The starting design is an antibody Fv modelled against helices and loops of an anti-sigma factor antagonist from Pseudomonadota. All structures and outcomes here come from computation, with no affinity measured.

Target sequence: MKIETKEVNDIVIFELDGEVDLETSPTLRKNLLKHVNVGKSVIVGMNGVAYIDSSGIASLVEAYQTSRRNSSGFVLAAISDSAMRVLQLARLDKVFTIQATIDDAVRSLNS

Starting design: VH: QITLKESGPTLVKPTQTLTLTCTFSGFSLSTRHVYISWIRQPPGKALEWLALISRSDTTGNNPSLKSRLTVTKDTSKNQVVLTMTNMDPVDTATYYCARIYNNGSFDYWGQGTLVTVSS VL: DIQMTQSPSSLSTSVGDRVTITCRASQGIFIFLAWYQQKPGKAPKLLIYEASSLQSGVASRFSGSGSGTDFTFTISSLQPEDVATYFCQQFSGGTFTFGQGTKLEIK

The two are predicted to dock like this:
């Protein structure tokens, strides 16, 4: 799994590519918590994520819960159909804020 | 039929290195999202996760034991090997290998092997 | 580190009774919790995964529920063969931790 990170106006944008599983989720978790722990808003771009399992979902949920405690934003963007189905089976599609594109996610956090 | 079996020494002296082998059948570690994990249980105490290994040789380790643990594999022999350095009497436990497939639950376990660490 | 606290530590009850065991996580783990049965001298056996999903081949009297930090394991009608220690286990944040166990006995 490859993670590209950039920051715009206290919003940290992650662009993920590859699989999110037990092998890769610890790295994802560490990167997400680094920023949500200090109160920055986070966008997770998932266009390159073809596979995500329960361990990957656990990392996203933990980061989401931390962002809520710190009153910062947490948005998923550009989710593949396969990853969306995993979220829907876990009923997390109604918990996360999900936008079609990273640009939409940025706009949602700036309003 | 999925099976795992632990093998290795049952008695180790303090400071020695423990080497345990997990031999498995009925599945392949080359399959996506299959993991083999080592877990131990001191007599009368809770289970403690030690380490896991994936098909790509990426390993996860319990942070409190990381410096003492090495996990390797031989896919051609269906074996995973745990090496644990600087053994101490507090490391006396039953050592298990177990499988994870697609989720974070240990769905198949070996019978376990008791390793006693004493002088 | 996510710590798991089980309650009670031991329980003695009668055949046919409903048994309830709880686990509390030190932080939210959503549904990423499993329940195991371990009989003396044996390896643990997976009963419930992802908080409430019954493992294949496991009797329907076993069930689980909960999400977030509070989880419940239930045996609807205790059978003699259910005498064992029961453990919860979480997998979140790249590590695995187990509860200390609940020893279940029959009066």

Numbering runs sequentially along each chain. Binder residues carry HC (heavy chain) or LC (light chain), and all others belong to the target.

The heavy chain faces an acidic loop. HC Arg32 forms a salt bridge with Glu19, HC His33 hydrogen-bonds to Glu19 and Asp21, and HC Ser54, HC Ser56 and HC Thr58 hydrogen-bond to Glu23. HC Tyr35 and HC Ile100 rest against Leu22. On a largely helical patch, LC Phe30 meets Val61, Ala90 and Leu92, while LC Phe32 covers Ser54, Ile57 and Ala58. Each variant is compared with the parent sequence, the best design so far.

What does HC Ser54→Asn / LC Gly93→Arg / LC Phe96→Ile do?

It is predicted to impair binding severely. In the parent sequence, HC Ser54 bonds to Glu23, LC Gly93 grazes Arg29 and Glu62, and LC Phe96 brushes Leu22. A long, positive arginine may fit poorly beside Arg29, but the variant cannot be placed reliably, so the cause is uncertain.

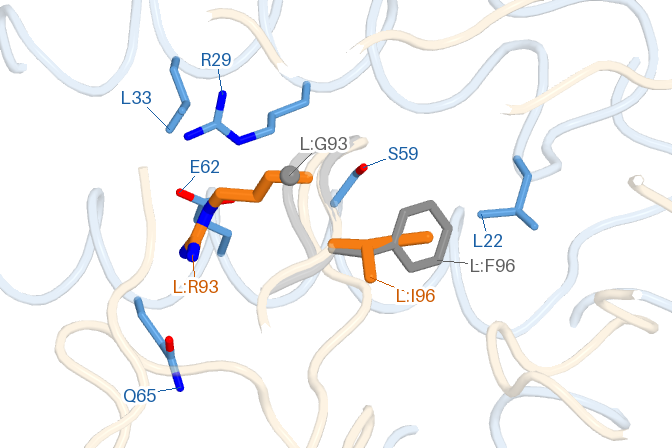
LC Gly93→Arg / LC Phe96→Ile is overlaid on the parent's pose, with old side chains gray, new ones orange, and target residues including Leu22, Arg29 and Glu62 blue. Throughout, dashed lines are the polar contacts of just the one model drawn; the description keeps to bonds found in a majority of the models.

How does HC Tyr35→Lys / HC Ser56→His fare?

This variant is predicted to bind far worse, and its pose is unresolved. It replaces both a CDR-H1 ring lying against Leu22 and a CDR-H2 hydroxyl bonded to Glu23, and either loss could matter.

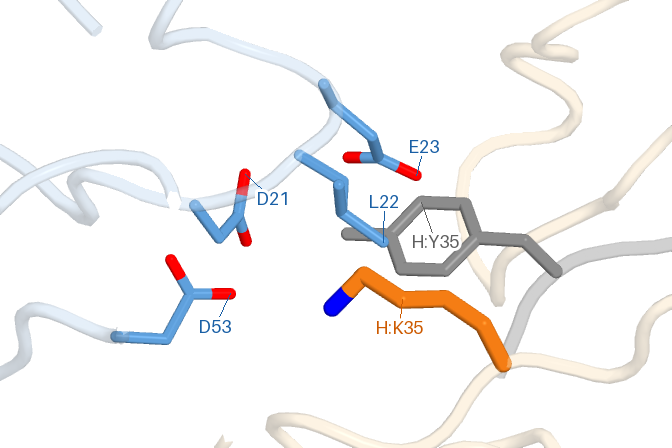
HC Tyr35→Lys is shown with target Asp21, Leu22, Glu23 and Asp53.

What follows from HC His33→Arg / LC Phe30→Leu?

The predicted effect is negative. No dependable structure emerges, but arginine may be too long to copy histidine's bonds to Glu19 and Asp21, and leucine offers less surface to Val61, Ala90 and Leu92.

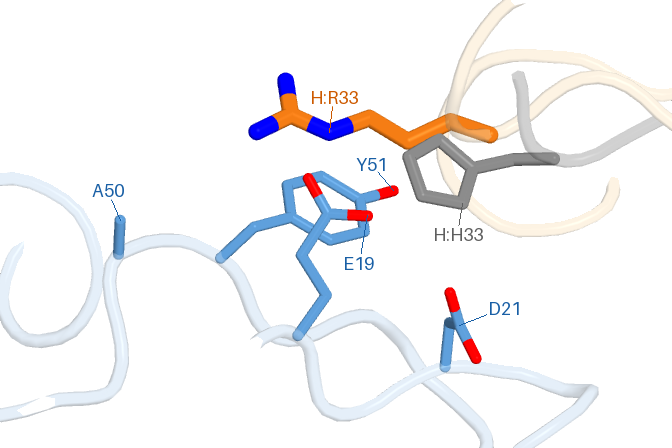
HC His33→Arg appears beside target Glu19, Asp21 and Tyr51.

What about HC Tyr35→Asn / LC Phe32→Asn / LC Ser92→Trp?

By the model, it is much less likely to bind. Small amides replace the rings against Leu22 and the Ser54–Ala58 stretch, while a bulky indole replaces a serine that skims Glu62. Lost hydrophobic packing is a plausible cause, though there is no trustworthy pose to check.

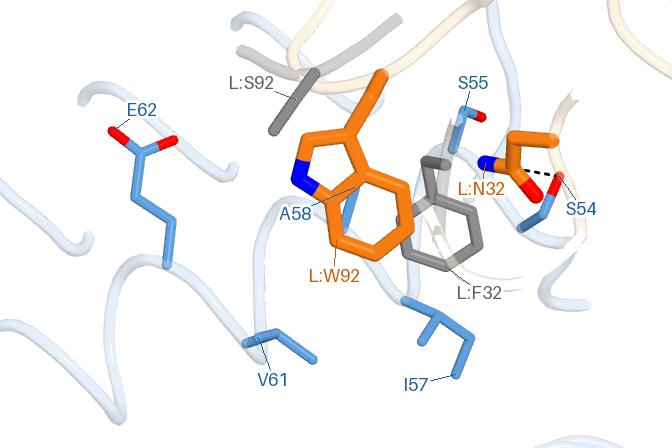
LC Phe32→Asn / LC Ser92→Trp is drawn with target Ser54, Ile57, Ala58 and Glu62.

How does HC His33→Arg / HC Asn102→Gly / LC Phe91→Tyr compare?

It is predicted to bind worse, so the starting design remains the parent sequence. The substitutions replace the histidine at the acidic loop, remove an amide bonded to Tyr51, and add a hydroxyl to the ring against target Ser54 and Ser55. The new contacts are too uncertain to assign a cause.

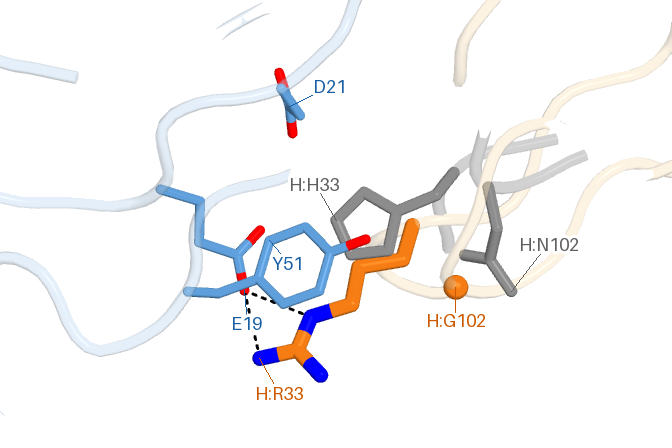
HC His33→Arg / HC Asn102→Gly is shown near target Glu19, Asp21 and Tyr51.

What happens with LC Ser92→Phe alone, in CDR-H3's light-chain counterpart, CDR-L3?

The substitution is predicted to improve binding and joins the parent sequence. Serine hardly reaches Glu62, whereas phenylalanine lies against Ala58, whose small side chain probably leaves room for a ring. The pose shifts, bringing HC His33 against Glu19 and LC Ile31 against Leu89. In exchange, LC Phe32 leaves Ala58, LC Phe91 leaves Ser55, and LC Glu50 loses its hydrogen bond to target Ser54.

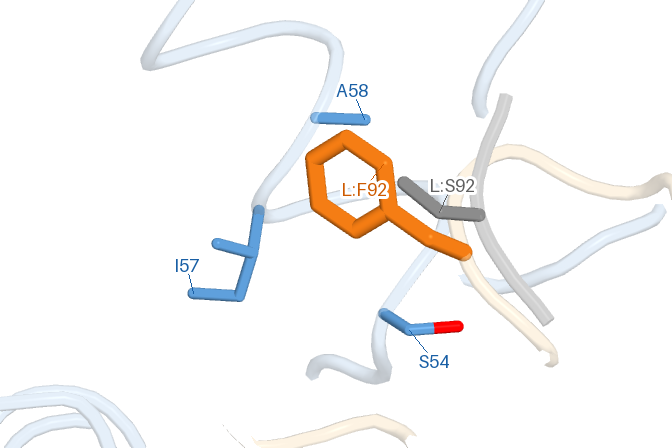
LC Ser92→Phe appears with target Ser54, Ile57 and Ala58, the old binder overlaid on the new pose.

What is the effect of LC Phe30→Val / LC Phe32→Asn, both in CDR-L1?

The pair is predicted to impair binding. Valine keeps Val61 but loses target Leu92, and asparagine bonds to the backbone of target Ser54 but loses Ile57. LC Ile31 also leaves Leu89. The added hydrogen bonding apparently cannot repay the lost nonpolar contact.

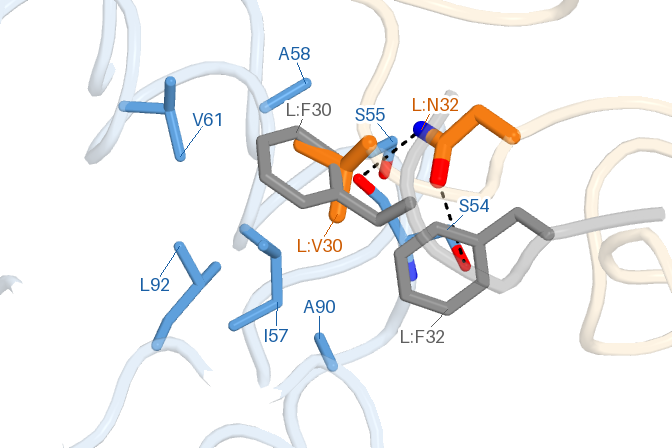
LC Phe30→Val / LC Phe32→Asn is drawn with target Ser54, Ile57, Val61 and Leu92.

And LC Ile31→Tyr / LC Phe32→Leu, in the same loop?

The predicted effect is negative. In a shifted pose, LC residue 31 trades Leu89 and Ala90 for target Ser54, while LC residue 32 trades Ile57 for Ser55 and Ala58. LC Phe30 loses target Leu92. Despite gains elsewhere, withdrawing from these hydrophobic residues seems costly.

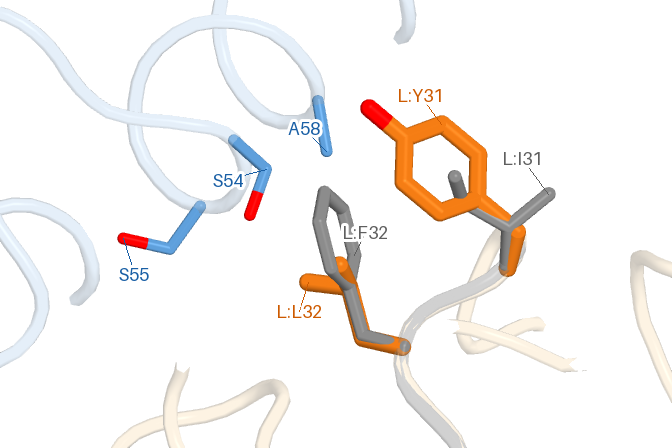
LC Ile31→Tyr / LC Phe32→Leu appears with target Ser54, Ser55 and Ala58, the old binder overlaid on the new pose.

Where does HC Gly60→Leu / HC Asn103→Gly / LC Phe91→Tyr lead?

This variant is predicted to bind better and becomes the parent sequence. HC Leu60 reaches Leu22 from CDR-H2, where glycine has no steady contact. HC Gly103 touches the target only lightly, as asparagine does, and LC Tyr91 keeps the backbone hydrogen bond to target Ser54. LC Phe96 also settles against Leu22, and HC Thr58 regains its bond to Glu23. Fuller burial of Leu22 may explain the gain, though no substitution is isolated.

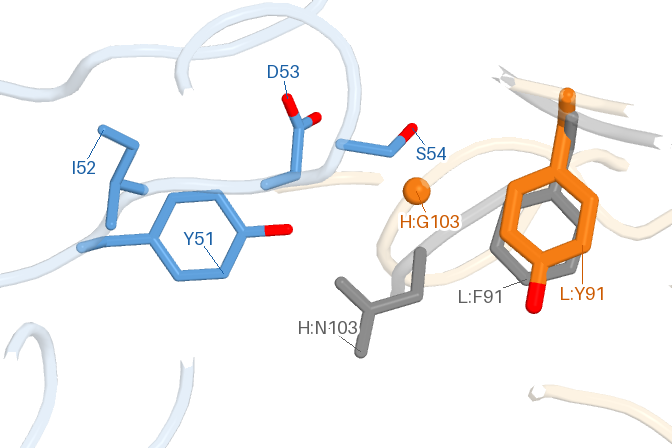
HC Asn103→Gly / LC Phe91→Tyr is shown with target Tyr51, Ile52, Asp53 and Ser54.

What comes of HC Ser54→Val / HC Ile100→Val?

Predicted binding is about the same, and the parent sequence stays. HC Val54 touches Glu23 without serine's hydrogen bond, HC Thr58 lets go of Glu23, and the shorter HC Val100 scarcely reaches Leu22. New bonds from HC His33 to Asp21 and from the HC Ser56 backbone to Glu23 may compensate.

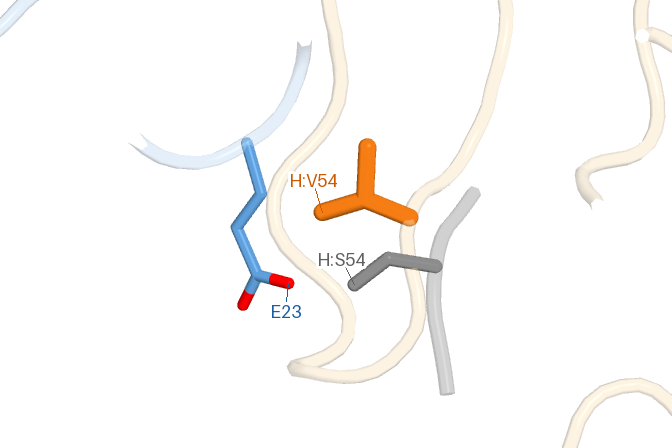
HC Ser54→Val is drawn beside target Glu23.

How does HC Asn102→Gly / HC Gly104→Ile, in CDR-H3, turn out?

The predicted effect is strongly positive, and both substitutions are carried forward. HC Gly102 gives up the hydrogen bond to Tyr51, while HC Ile104 presses against target Ser54 and Ser55, plausibly filling space that glycine leaves empty. HC His33 gains a bond to Asp21 and HC Tyr35 one to the Glu23 backbone, although LC Ile31 leaves Leu89 and LC Tyr91 loses its backbone bond.

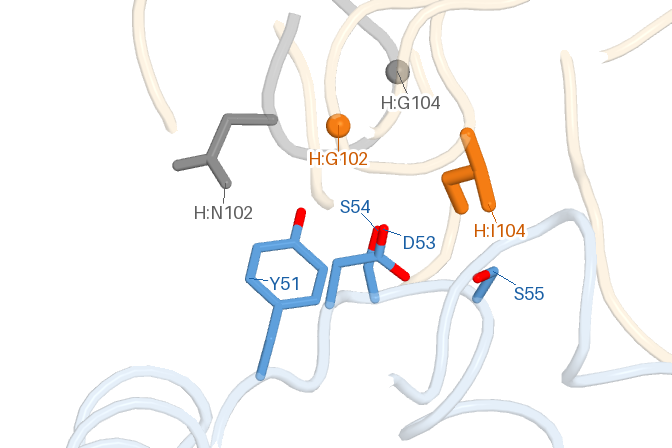
HC Asn102→Gly / HC Gly104→Ile appears with target Tyr51, Asp53, Ser54 and Ser55.

What does HC Gly102→Ser do on its own?

It leaves predicted binding essentially unchanged and is not kept. Serine restores a hydrogen bond to Tyr51, which glycine only grazes, so that bond seems to be worth little. This hints that HC Ile104 drives the preceding gain, though removing asparagine could also contribute.

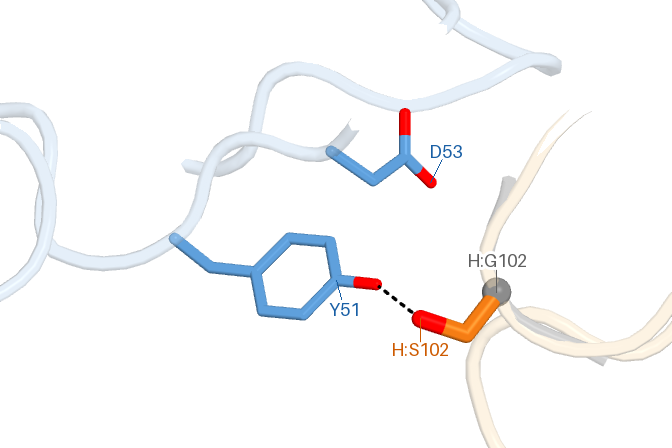
HC Gly102→Ser is shown near target Tyr51 and Asp53.

What results from LC Phe30→Lys / LC Phe92→Leu?

The variant is far less likely to bind, by the model. Lysine keeps contact with target Leu92 but loses Val61. LC Leu92 reaches only Ala58, where phenylalanine also covers Val61 and Glu62. The pose shifts, and heavy-chain contacts with Asp21, Leu22 and Glu23 thin out. Taking both rings off Val61 probably loosens a hydrophobic anchor.

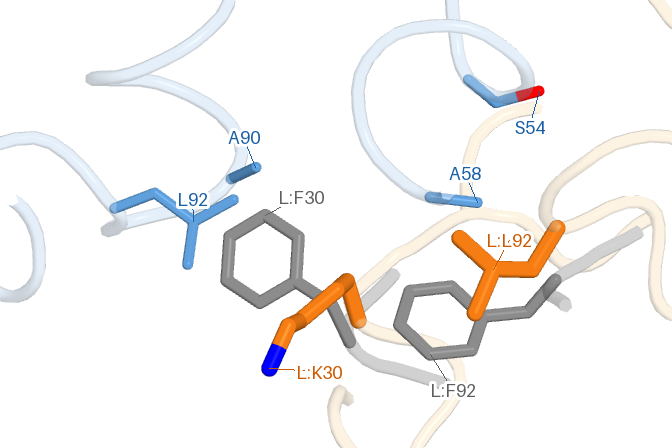
LC Phe30→Lys / LC Phe92→Leu appears with target Ala58, Ala90 and Leu92, the old binder overlaid on the new pose.

How about HC Arg32→Trp / HC Ser54→Met / HC Ile104→Met?

Together they are predicted to impair binding greatly. Tryptophan forfeits the Glu19 salt bridge, HC Met54 touches Leu22 and Glu23 without serine's hydrogen bond, and HC Met104 loses isoleucine's hold on target Ser54 and Ser55. The pose moves, and HC Tyr35 loses its bonds to Asp21 and Glu23. New backbone bonds elsewhere apparently cannot offset these losses.

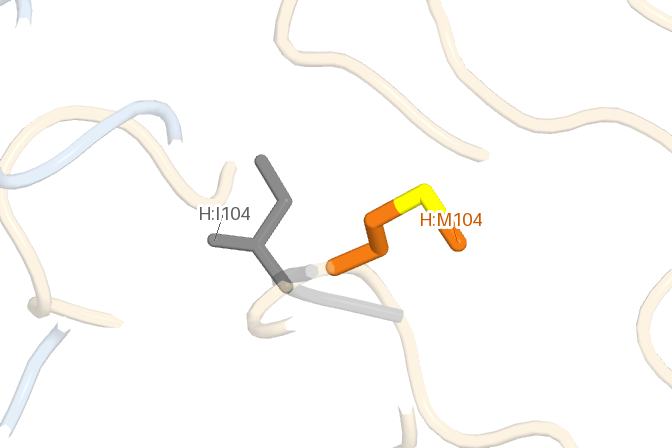
HC Ile104→Met is shown with the old binder overlaid on the new pose and no target residue close enough to draw.

What does LC Glu50→Tyr, in CDR-L2, bring?

Its predicted effect is negative. Glutamate only skims target Ser54, whereas tyrosine lies against it and Leu89 and makes a backbone hydrogen bond to Arg91. Other bonds form too, but HC His33 loses packing against Asp21, and HC Leu52 against Leu22. The contacts do not clearly explain the result.

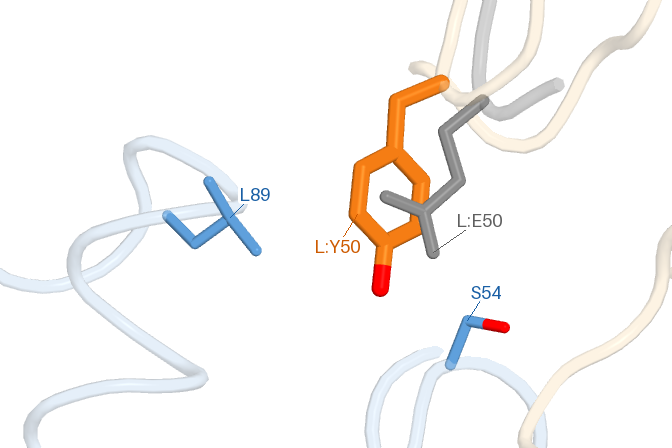
LC Glu50→Tyr is drawn with target Ser54 and Leu89.

How does HC His33→Arg / LC Gly93→Glu perform?

It is predicted to bind worse. Arginine forms a salt bridge with Glu19 and stays against Tyr51, but gives up Asp21. Glutamate loses glycine's backbone bond to Arg29 and puts a negative charge beside Glu62. Repulsion and the lost bonds could each contribute.

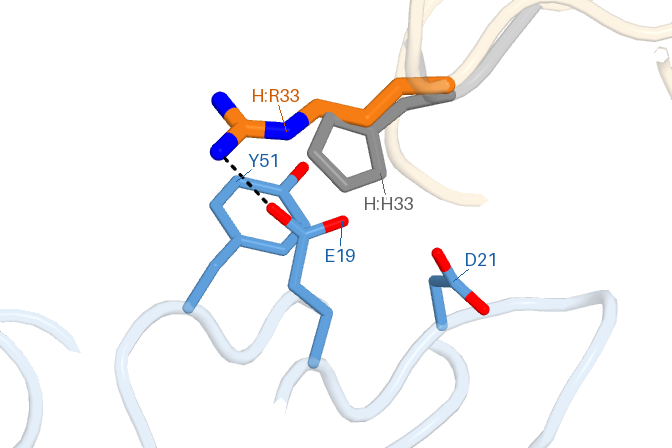
HC His33→Arg is shown with target Glu19, Asp21 and Tyr51.

And what of HC His33→Arg / LC Phe92→Leu?

The model makes this variant less likely to bind. Arginine again trades Asp21 for a Glu19 salt bridge, while leucine keeps Ala58 but loses Val61 and Glu62. The added charge pair seems insufficient to cover those losses.

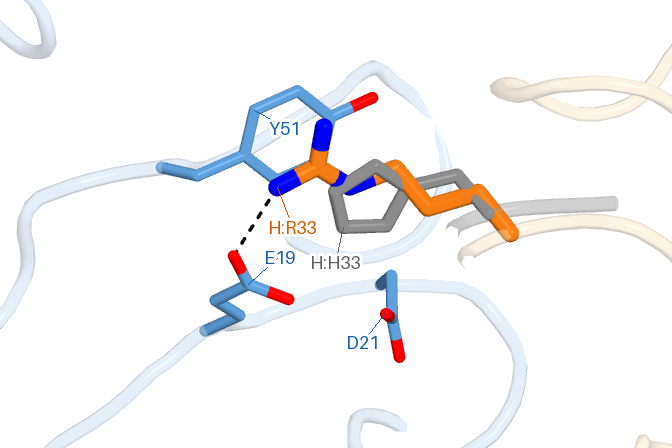
Target Glu19, Asp21 and Tyr51 are drawn around HC His33→Arg.

The best design overall carries HC Gly60→Leu / HC Asn102→Gly / HC Asn103→Gly / HC Gly104→Ile / LC Phe91→Tyr / LC Ser92→Phe and is predicted to bind far better than the start.

Its sequence: VH: QITLKESGPTLVKPTQTLTLTCTFSGFSLSTRHVYISWIRQPPGKALEWLALISRSDTTLNNPSLKSRLTVTKDTSKNQVVLTMTNMDPVDTATYYCARIYGGISFDYWGQGTLVTVSS VL: DIQMTQSPSSLSTSVGDRVTITCRASQGIFIFLAWYQQKPGKAPKLLIYEASSLQSGVASRFSGSGSGTDFTFTISSLQPEDVATYFCQQYFGGTFTFGQGTKLEIK

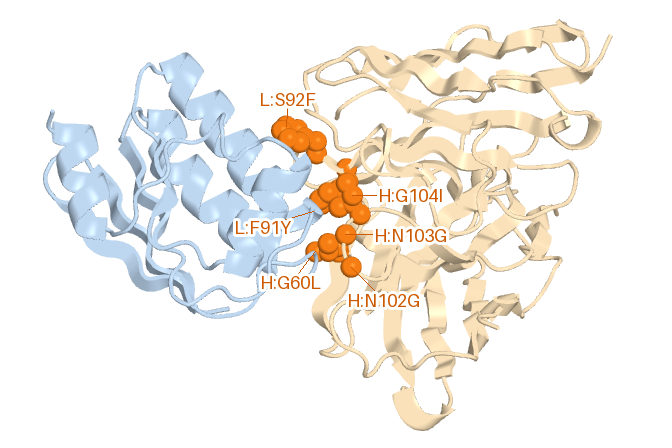
The whole complex shows the target in pale blue and the binder in pale orange, with side chains that differ from the start as orange spheres.

On the target's helical patch, the predictions favor broad aromatic side chains: LC Phe30, LC Phe32 and LC Phe92 over Ile57, Ala58, Val61 and neighboring Leu92. Only LC Phe92 is supported by a single substitution. They also favor nonpolar bulk around Leu22, as from HC Leu60, and a CDR-H3 with small residues at HC 102 and 103 followed by isoleucine against target Ser54 and Ser55.

At the acidic loop, the favored design pairs HC Arg32 with Glu19, HC His33 and HC Tyr35 with Asp21, and small CDR-H2 hydroxyls with Glu23, although one variant tolerates valine at HC 54.

The predictions argue against tyrosine at LC 50 and, from combined substitutions only, against shrinking the three light-chain rings, replacing HC Tyr35, putting arginine at HC 33, or placing a charge at LC 93. An extra hydrogen bond or salt bridge does not by itself ensure better predicted binding, especially when existing packing is lost along the way.